Fitting a nanobody to a phage tail assembly protein

How does a binder grip a surface made of exposed strands and charged side chains, all comfortable in water? Each polar group it covers needs a new partner. That is the problem posed by this site on a phage tail assembly protein from Sulfuricurvum sp. Every structure and change in binding here is computed, not measured.

The target: MPKNEITSTEENNVTEERLDSVIVKLHDGKEVKMRRPKGRDMIASGVTTNPAMQEAIMISNLCMMTPQEVEDLDGDDFMLLVKERERFLK

The starting nanobody: QVQLQESGGGLVQAGGSLRLSCAASGSISDFDSMDWDRQAPGKQRELVATILRSGSINYADSVKGRFTISRDNAKNTVYLQMNSLKPEDTAVYYCNAWLIISGERSRNYWGQGTQVTVSS

Here is the predicted structure of the unmutated complex.
């Protein structure tokens, strides 16, 4: 019981952690990988007080999309990405 | 368990090209994504390119149009073709395989990295 062995059950080049991303399938079948938000992402969205623009900046950073690509999303796909981002809040 | 080994890094003049390879010891089709990350001295590791199991591809804005990720599932190898290289692309480039274990857990496998240095 007192013997604590910190053992990497994998090699040093492997990490296992809380889900750090999700895959979101857009309505046209394209998939995007959305990473879990961090404080820096929330700070970056703070360059504006416009809530819709804040969401766009978050999605741009989390999904590796340019601002133009986010602006060109179908509205249903934009809202899907917002909804999936909110899953990380639970 | 899979091991990843990057190769193809080196010193190149600005405007030049390099092709990085990431050889996997197991099937790359078993992962939810294969990624290239990079880390410059004093900076955070950043995601550069990703290719999902489905074949969907995304790039960081800073490399879009210059870099191309691809894979060869039969050879268990992922590639990064880097064109029009700039000094700011100087970094250690890492291959990463990402797998969802459960709805709340994931696993990352990392290579050892390969140095890319772009001189002006």
């Amino acid at each position: 019981m007192p013997k604590n062995e910190i053992t990497s059950t994998e090699e040093n080049n492997v990490t296992e952690e809380r889900l750090d991303s999700v895959i979101v399938k857009l309505h046209d079948g394209k998939e995007v990988k959305m990473r879990r938000p961090k404080g820096r992402d929330m700070i970056a969205s703070g360059v504006t007080t416009n809530p819709a623009m804040q969401e766009a900046i978050m999605i741009s950073n989390l999904c590796m999309m340019t601002p133009q690509e986010v602006e060109d999303l179908d509205g249903d796909d934009f809202m899907l990405l917002v909804k999936e981002r909110e899953r990380f809040l639970k | 368990q899979v091991q990843l080994q990057e190769s193809g890094g080196g010193l190149v003049q600005a405007g030049g090209s390099l092709r990085l390879s990431c050889a996997a010891s197991g099937s790359i089709s078993d992962f939810d994504s294969m990624d290239w990350d990079r880390q410059a001295p004093g900076k955070q590791r950043e995601l550069v390119a990703t290719i999902l199991r489905s074949g969907s591809i995304n790039y960081a804005d800073s490399v879009k149009g210059r870099f191309t990720i691809s894979r060869d599932n039969a050879k268990n190898t992922v590639y990064l073709q880097m064109n029009s290289l700039k000094p700011e692309d100087t970094a250690v480039y890492y291959c990463n395989a990402w797998l969802i274990i459960s709805g709340e857990r994931s696993r990352n496998y990392w290579g050892q990295g390969t140095q890319v240095t772009v001189s002006s």

Numbering runs sequentially along each chain, not by an antibody scheme. The binder's CDR3 pairs backbone to backbone with the target's Thr15, Glu17 and Leu19, while CDR2 lies against the target's Glu31 to Lys33. Each round alters the binder's best design so far, the parent sequence.

What does glutamine in place of Asn58, in CDR2, do to the strength of the complex? Prediction: it strengthens it. Asparagine only grazes the target. Glutamine packs against the target's Val32, Lys33 and Met64 and hydrogen bonds to the backbone of Lys33 and Cys63, although the binder's Asp61 leaves the target's Thr66. One extra methylene seems to bring the amide within reach. This becomes the parent sequence.

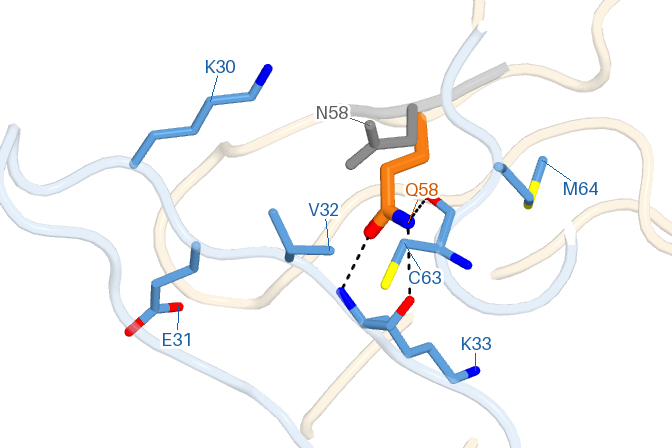
Glutamine in place of Asn58 near Val32, Lys33, Cys63 and Met64, with the old side chain gray, the new one orange and target residues blue. These views use one predicted model apiece and draw its polar contacts as dashes; the text goes by what most predictions agree on, which may be fewer bonds.

Tyrosines in place of Gln58 and of CDR3's Ser106: keep or toss? Prediction: toss; binding worsens greatly. No reliable complex emerges. The rings replace both the glutamine amide and a serine that hydrogen bonds to the target's Asp20, so either could be responsible.

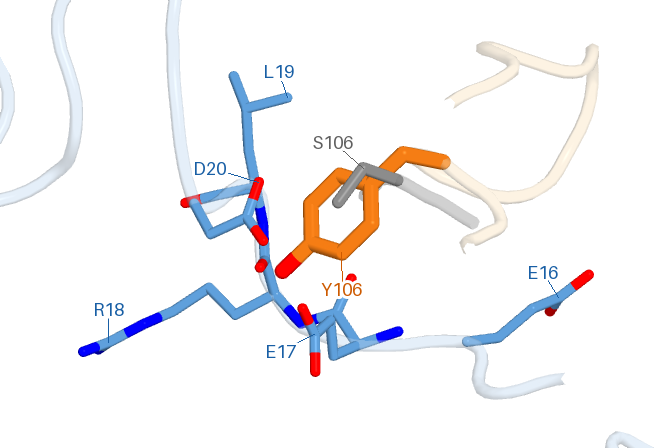
Tyrosine in place of Ser106, laid onto the parent pose beside the target's Glu16 to Asp20.

With phenylalanine in place of Trp98, in CDR3, does the binder hold more tightly? Prediction: no, about as tightly. The smaller ring still packs on the target's Ser21 and Lys33 but loses Ile23 and, lacking the indole NH, the hydrogen bond to Asp20. The binder's Ser106 gains a bond to that aspartate's backbone, perhaps compensating. Tryptophan stays.

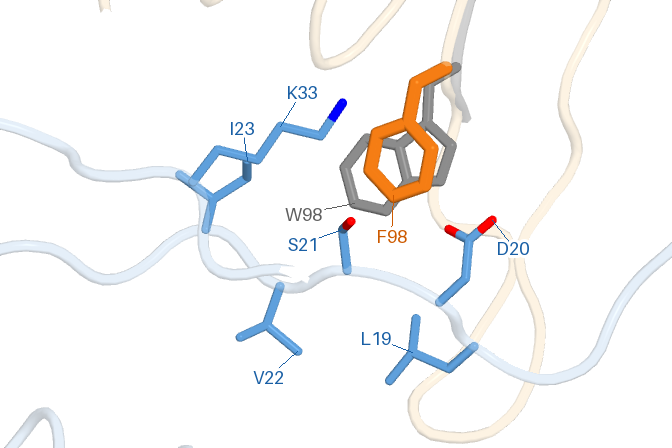
Phenylalanine in place of Trp98 near the target's Asp20, Ser21, Ile23 and Lys33.

Is tyrosine in place of Arg107, also in CDR3, worth synthesizing for tighter binding? Prediction: no, it probably binds worse. Both side chains pack on the target's Val14 and Glu16, but only arginine forms a salt bridge with Glu16. The binder's Ile101 gains contact with Glu16 while its Ser106 loses Leu19. The missing charge is the likeliest cost.

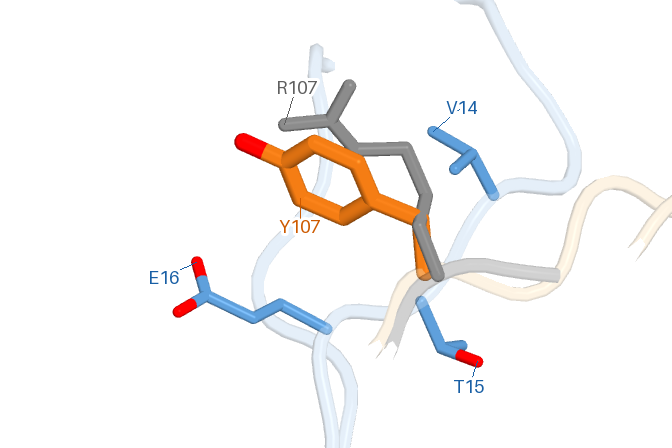
Tyrosine in place of Arg107 beside the target's Val14 to Glu16.

Would binding be better or worse with tyrosine in place of Ser54, in CDR2? Prediction: worse. Serine hydrogen bonds to the target's Glu31, which tyrosine hardly reaches, and CDR3's contacts shift around the target's Glu16 and Leu19. A hydroxyl on a long, rigid ring apparently cannot stand in for one close to the backbone.

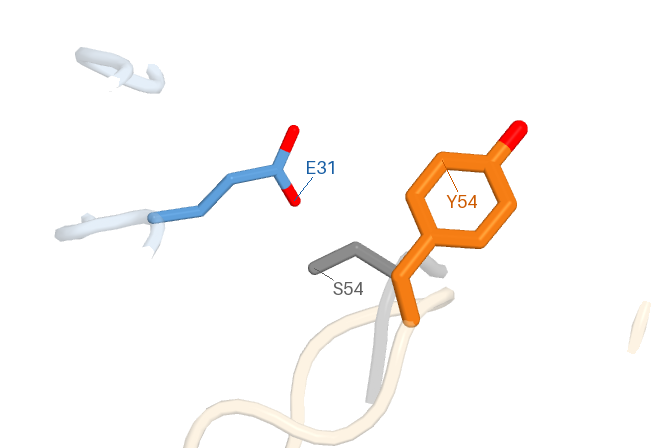
Tyrosine in place of Ser54 with the target's Glu31.

Do lysine in place of Ser56, in CDR2, and asparagine in place of Ser106 strengthen binding? Prediction: no, it gets much weaker. The model finds no convincing pose. In the parent sequence, Ser56 bonds to the backbone of the target's Glu31 and Ser106 bonds to Asp20. This round cannot say which change matters.

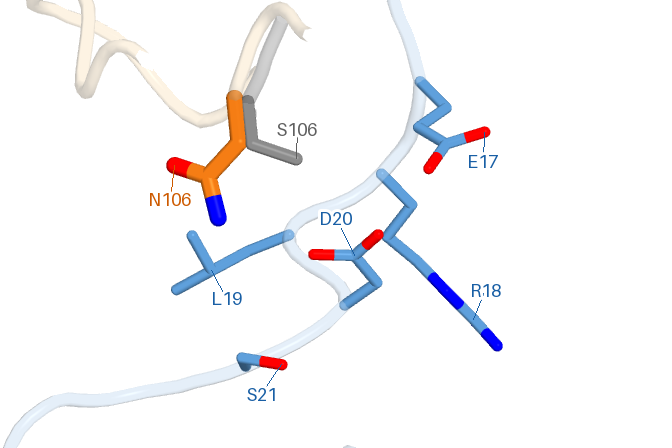
Asparagine in place of Ser106, overlaid on the parent pose near the target's Glu17 to Ser21.

What do tyrosine in place of Ser54 and asparagine in place of Arg107 do to the complex? Prediction: they weaken it severely. The binder's placement becomes uncertain. The tyrosine is unfavorable alone, and removing the salt bridge to the target's Glu16 plausibly deepens the loss.

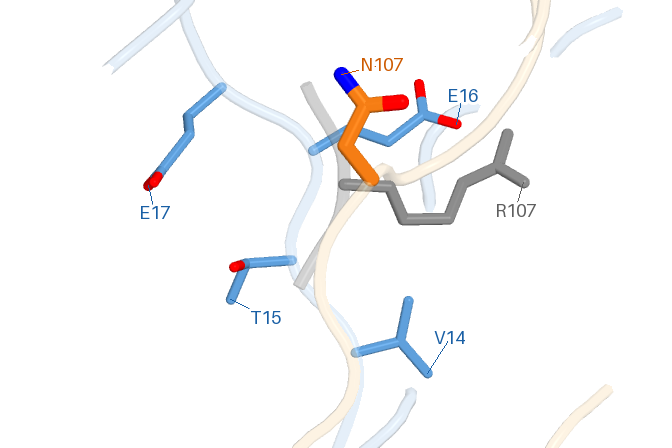
Asparagine in place of Arg107, set on the parent pose beside the target's Val14 to Glu17.

Phenylalanine in place of Gly103 and asparagine in place of Ser106, both in CDR3: keep or toss? Prediction: toss; binding is far worse. No trustworthy pose remains. The glycine only brushes the target's Leu19, but it may permit a loop shape that phenylalanine resists. Neither substitution is isolated here.

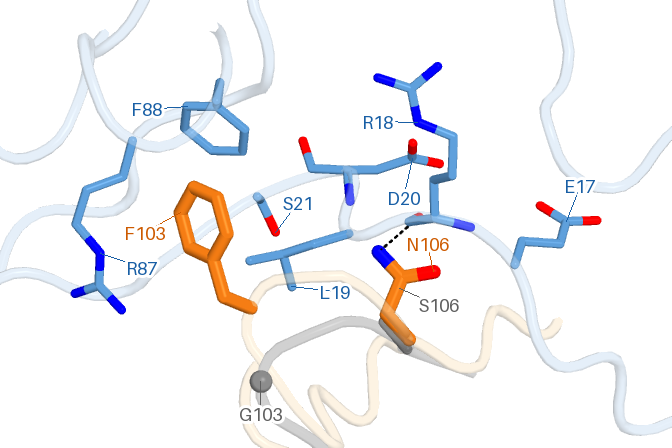
Phenylalanine and asparagine in place of Gly103 and Ser106, with the target's Glu17 to Ser21, Arg87 and Phe88.

With arginine in place of Ser56 and aspartate in place of CDR3's Arg105, is binding tighter? Prediction: no, much looser. The complex cannot be modelled with confidence. Ser56's hydroxyl is gone, and although Arg105 only skims the target, aspartate there would put negative charge near the target's Glu16 and Glu17. Both may contribute.

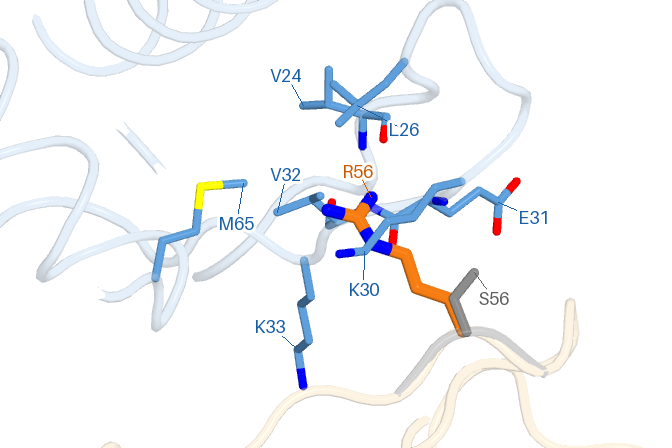
Arginine in place of Ser56, laid onto the parent pose near the target's Lys30 to Lys33.

Is lysine in place of Ser56, by itself, worth synthesizing? Prediction: no, it probably binds far worse. Serine packs on the target's Glu31 and bonds to its backbone. Lysine scarcely meets that residue, and the binder's Gln58 loses the target's Val32. A close fit seems to matter more here than an opposite charge, and this substitution could explain the earlier loss when paired with Asn106.

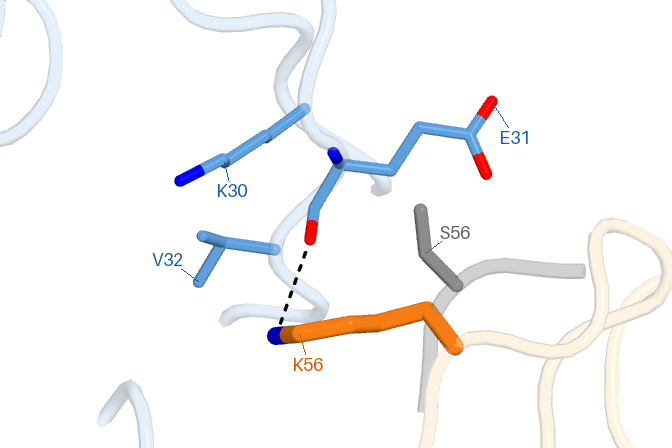
Lysine in place of Ser56 beside the target's Lys30, Glu31 and Val32.

Would binding be better or worse with valine in place of Ile101 and asparagine in place of Ser106, both in CDR3? Prediction: better. Asparagine preserves the backbone pairing with the target's Glu17 and the packing on Leu19, and bonds to Asp20's backbone instead of its side chain. Valine just grazes the target's Glu16, where isoleucine has no steady contact. These small shifts do not show which substitution helps. Both enter the parent sequence.

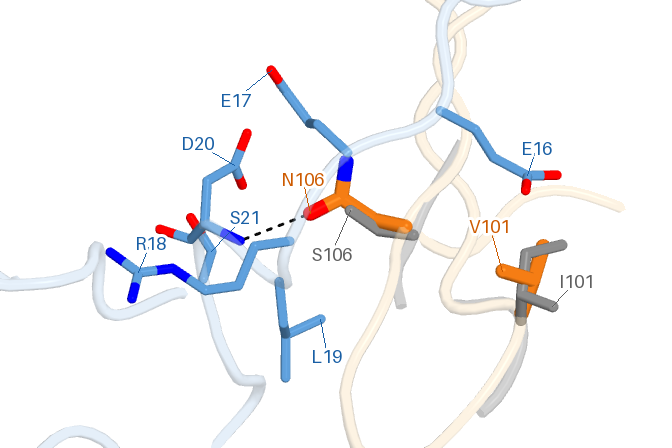
Valine and asparagine in place of Ile101 and Ser106, along the target's Glu16 to Ser21.

Do phenylalanine in place of Val101 and asparagine in place of Arg107 strengthen binding? Prediction: no, it weakens sharply. No dependable pose is found. Every variant lacking Arg107 has fared worse, which points to its salt bridge with the target's Glu16, though added bulk at position 101 may also hurt.

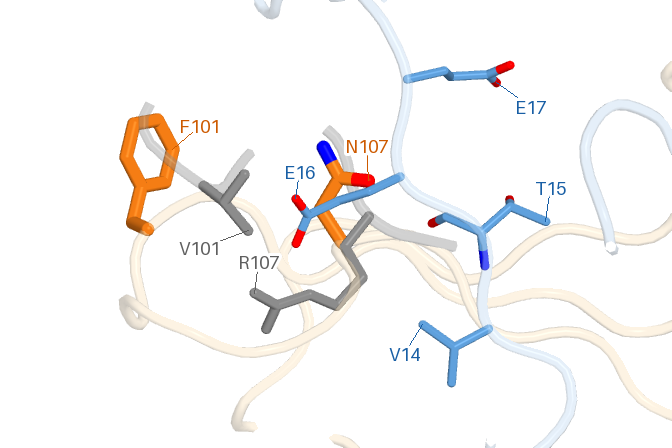
Phenylalanine and asparagine in place of Val101 and Arg107, overlaid on the parent pose near the target's Val14 to Glu17.

What do tyrosine in place of Asp32, in CDR1, and asparagine in place of Tyr109, in CDR3, do to the complex? Prediction: they weaken it greatly. The pose is unresolved. Asp32 has only a glancing contact with the target's Ile23, whereas Tyr109 packs on the target's Val14. Losing that nonpolar cover is one possible cause, but the effects cannot be separated.

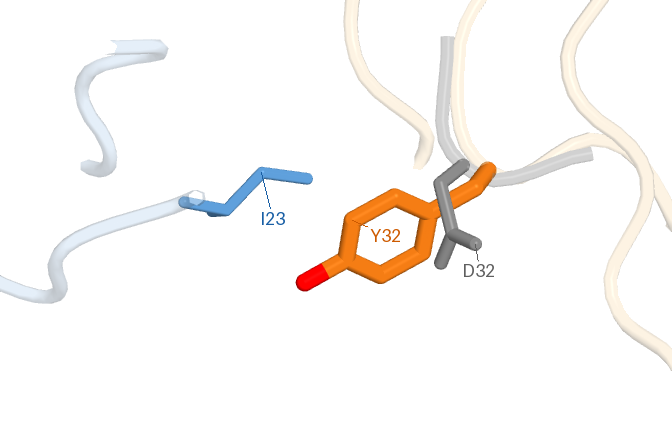
Tyrosine in place of Asp32, set on the parent pose near the target's Ile23.

Tyrosine in place of Asn106: keep or toss? Prediction: toss; binding falls steeply. Tyrosine packs on the target's Glu16, Arg18, Leu19 and Asp20 and hydrogen bonds to Asp20. Yet the backbone pairing with Glu17 disappears, the binder's Arg105 and Arg107 lose their salt bridges to Glu16, and Arg107 leaves the target's Val14. The ring appears to gain its contacts by dislodging the strand.

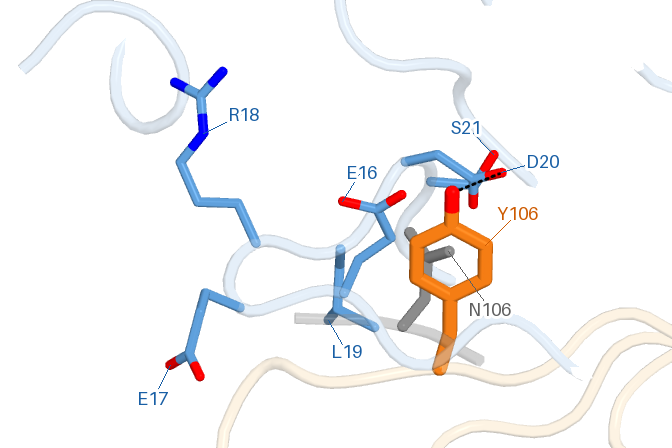
Tyrosine in place of Asn106 against the target's Glu16 to Ser21.

With tyrosine in place of Gln58, and nothing else, does the binder hold more tightly? Prediction: no, far less tightly. The model cannot place it reliably. A phenol probably cannot reproduce the amide's bonds to the backbone of the target's Lys33 and Cys63, and may be too large. Each tyrosine from the second round is thus unfavorable alone.

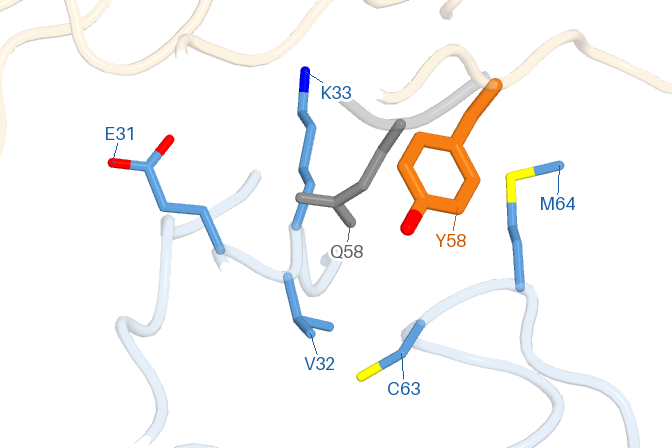
Tyrosine in place of Gln58 among the target's Val32, Lys33, Cys63 and Met64.

Is serine in place of Leu52, in CDR2, worth synthesizing? Prediction: no, it probably binds much worse. No credible complex forms. Leucine packs on the target's Ile23, Glu31, Val32 and Lys33, and a small polar serine would presumably leave that surface uncovered.

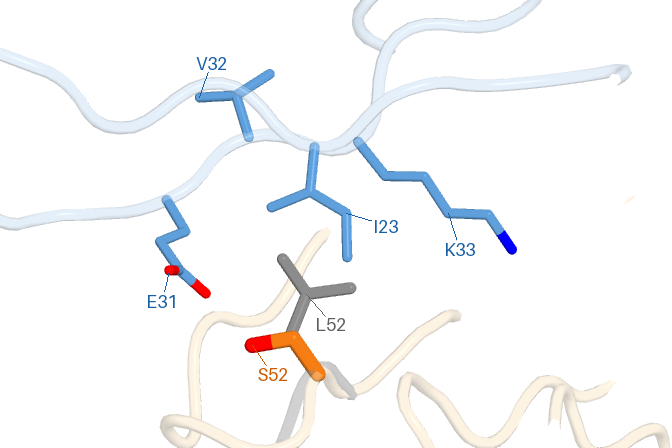
Serine in place of Leu52, laid onto the parent pose by the target's Ile23 and Glu31 to Lys33.

The best design carries Gln58, Val101 and Asn106, and is predicted to bind far better than the starting nanobody: QVQLQESGGGLVQAGGSLRLSCAASGSISDFDSMDWDRQAPGKQRELVATILRSGSIQYADSVKGRFTISRDNAKNTVYLQMNSLKPEDTAVYYCNAWLIVSGERNRNYWGQGTQVTVSS

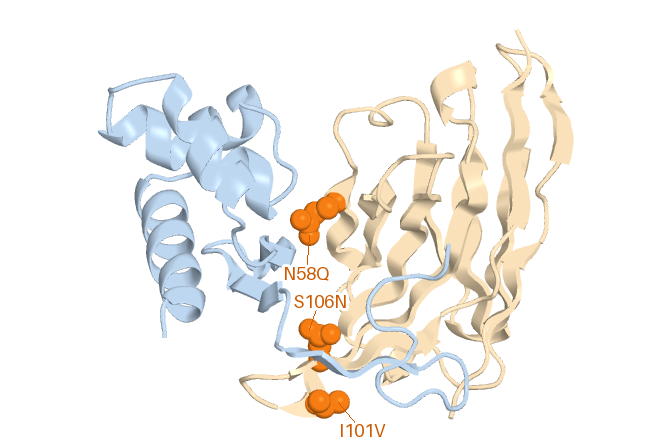
The final complex, target pale blue and binder pale orange, with changed side chains as orange spheres.

So what does this target want? In CDR2, the predictions favor nonpolar leucine at 52, small serines at 54 and 56 beside the target's Glu31, and glutamine at 58 to reach exposed backbone. In CDR3, they favor intact strand pairing, an aromatic ring at 98, a compact polar residue at 106, with asparagine best alongside Val101, and arginine at 107 facing the target's Glu16. The binder's Ser33 and Asp35 also engage the target's Lys33, and its Lys64 pairs with Glu69, though these go untested.

The predictions argue against tyrosine at 54, 58 or 106, a long cation at 56, shrinking Leu52 to serine, and removing the charge at 107. Added bulk seems a poor trade here for a well-placed hydrogen bond or salt bridge.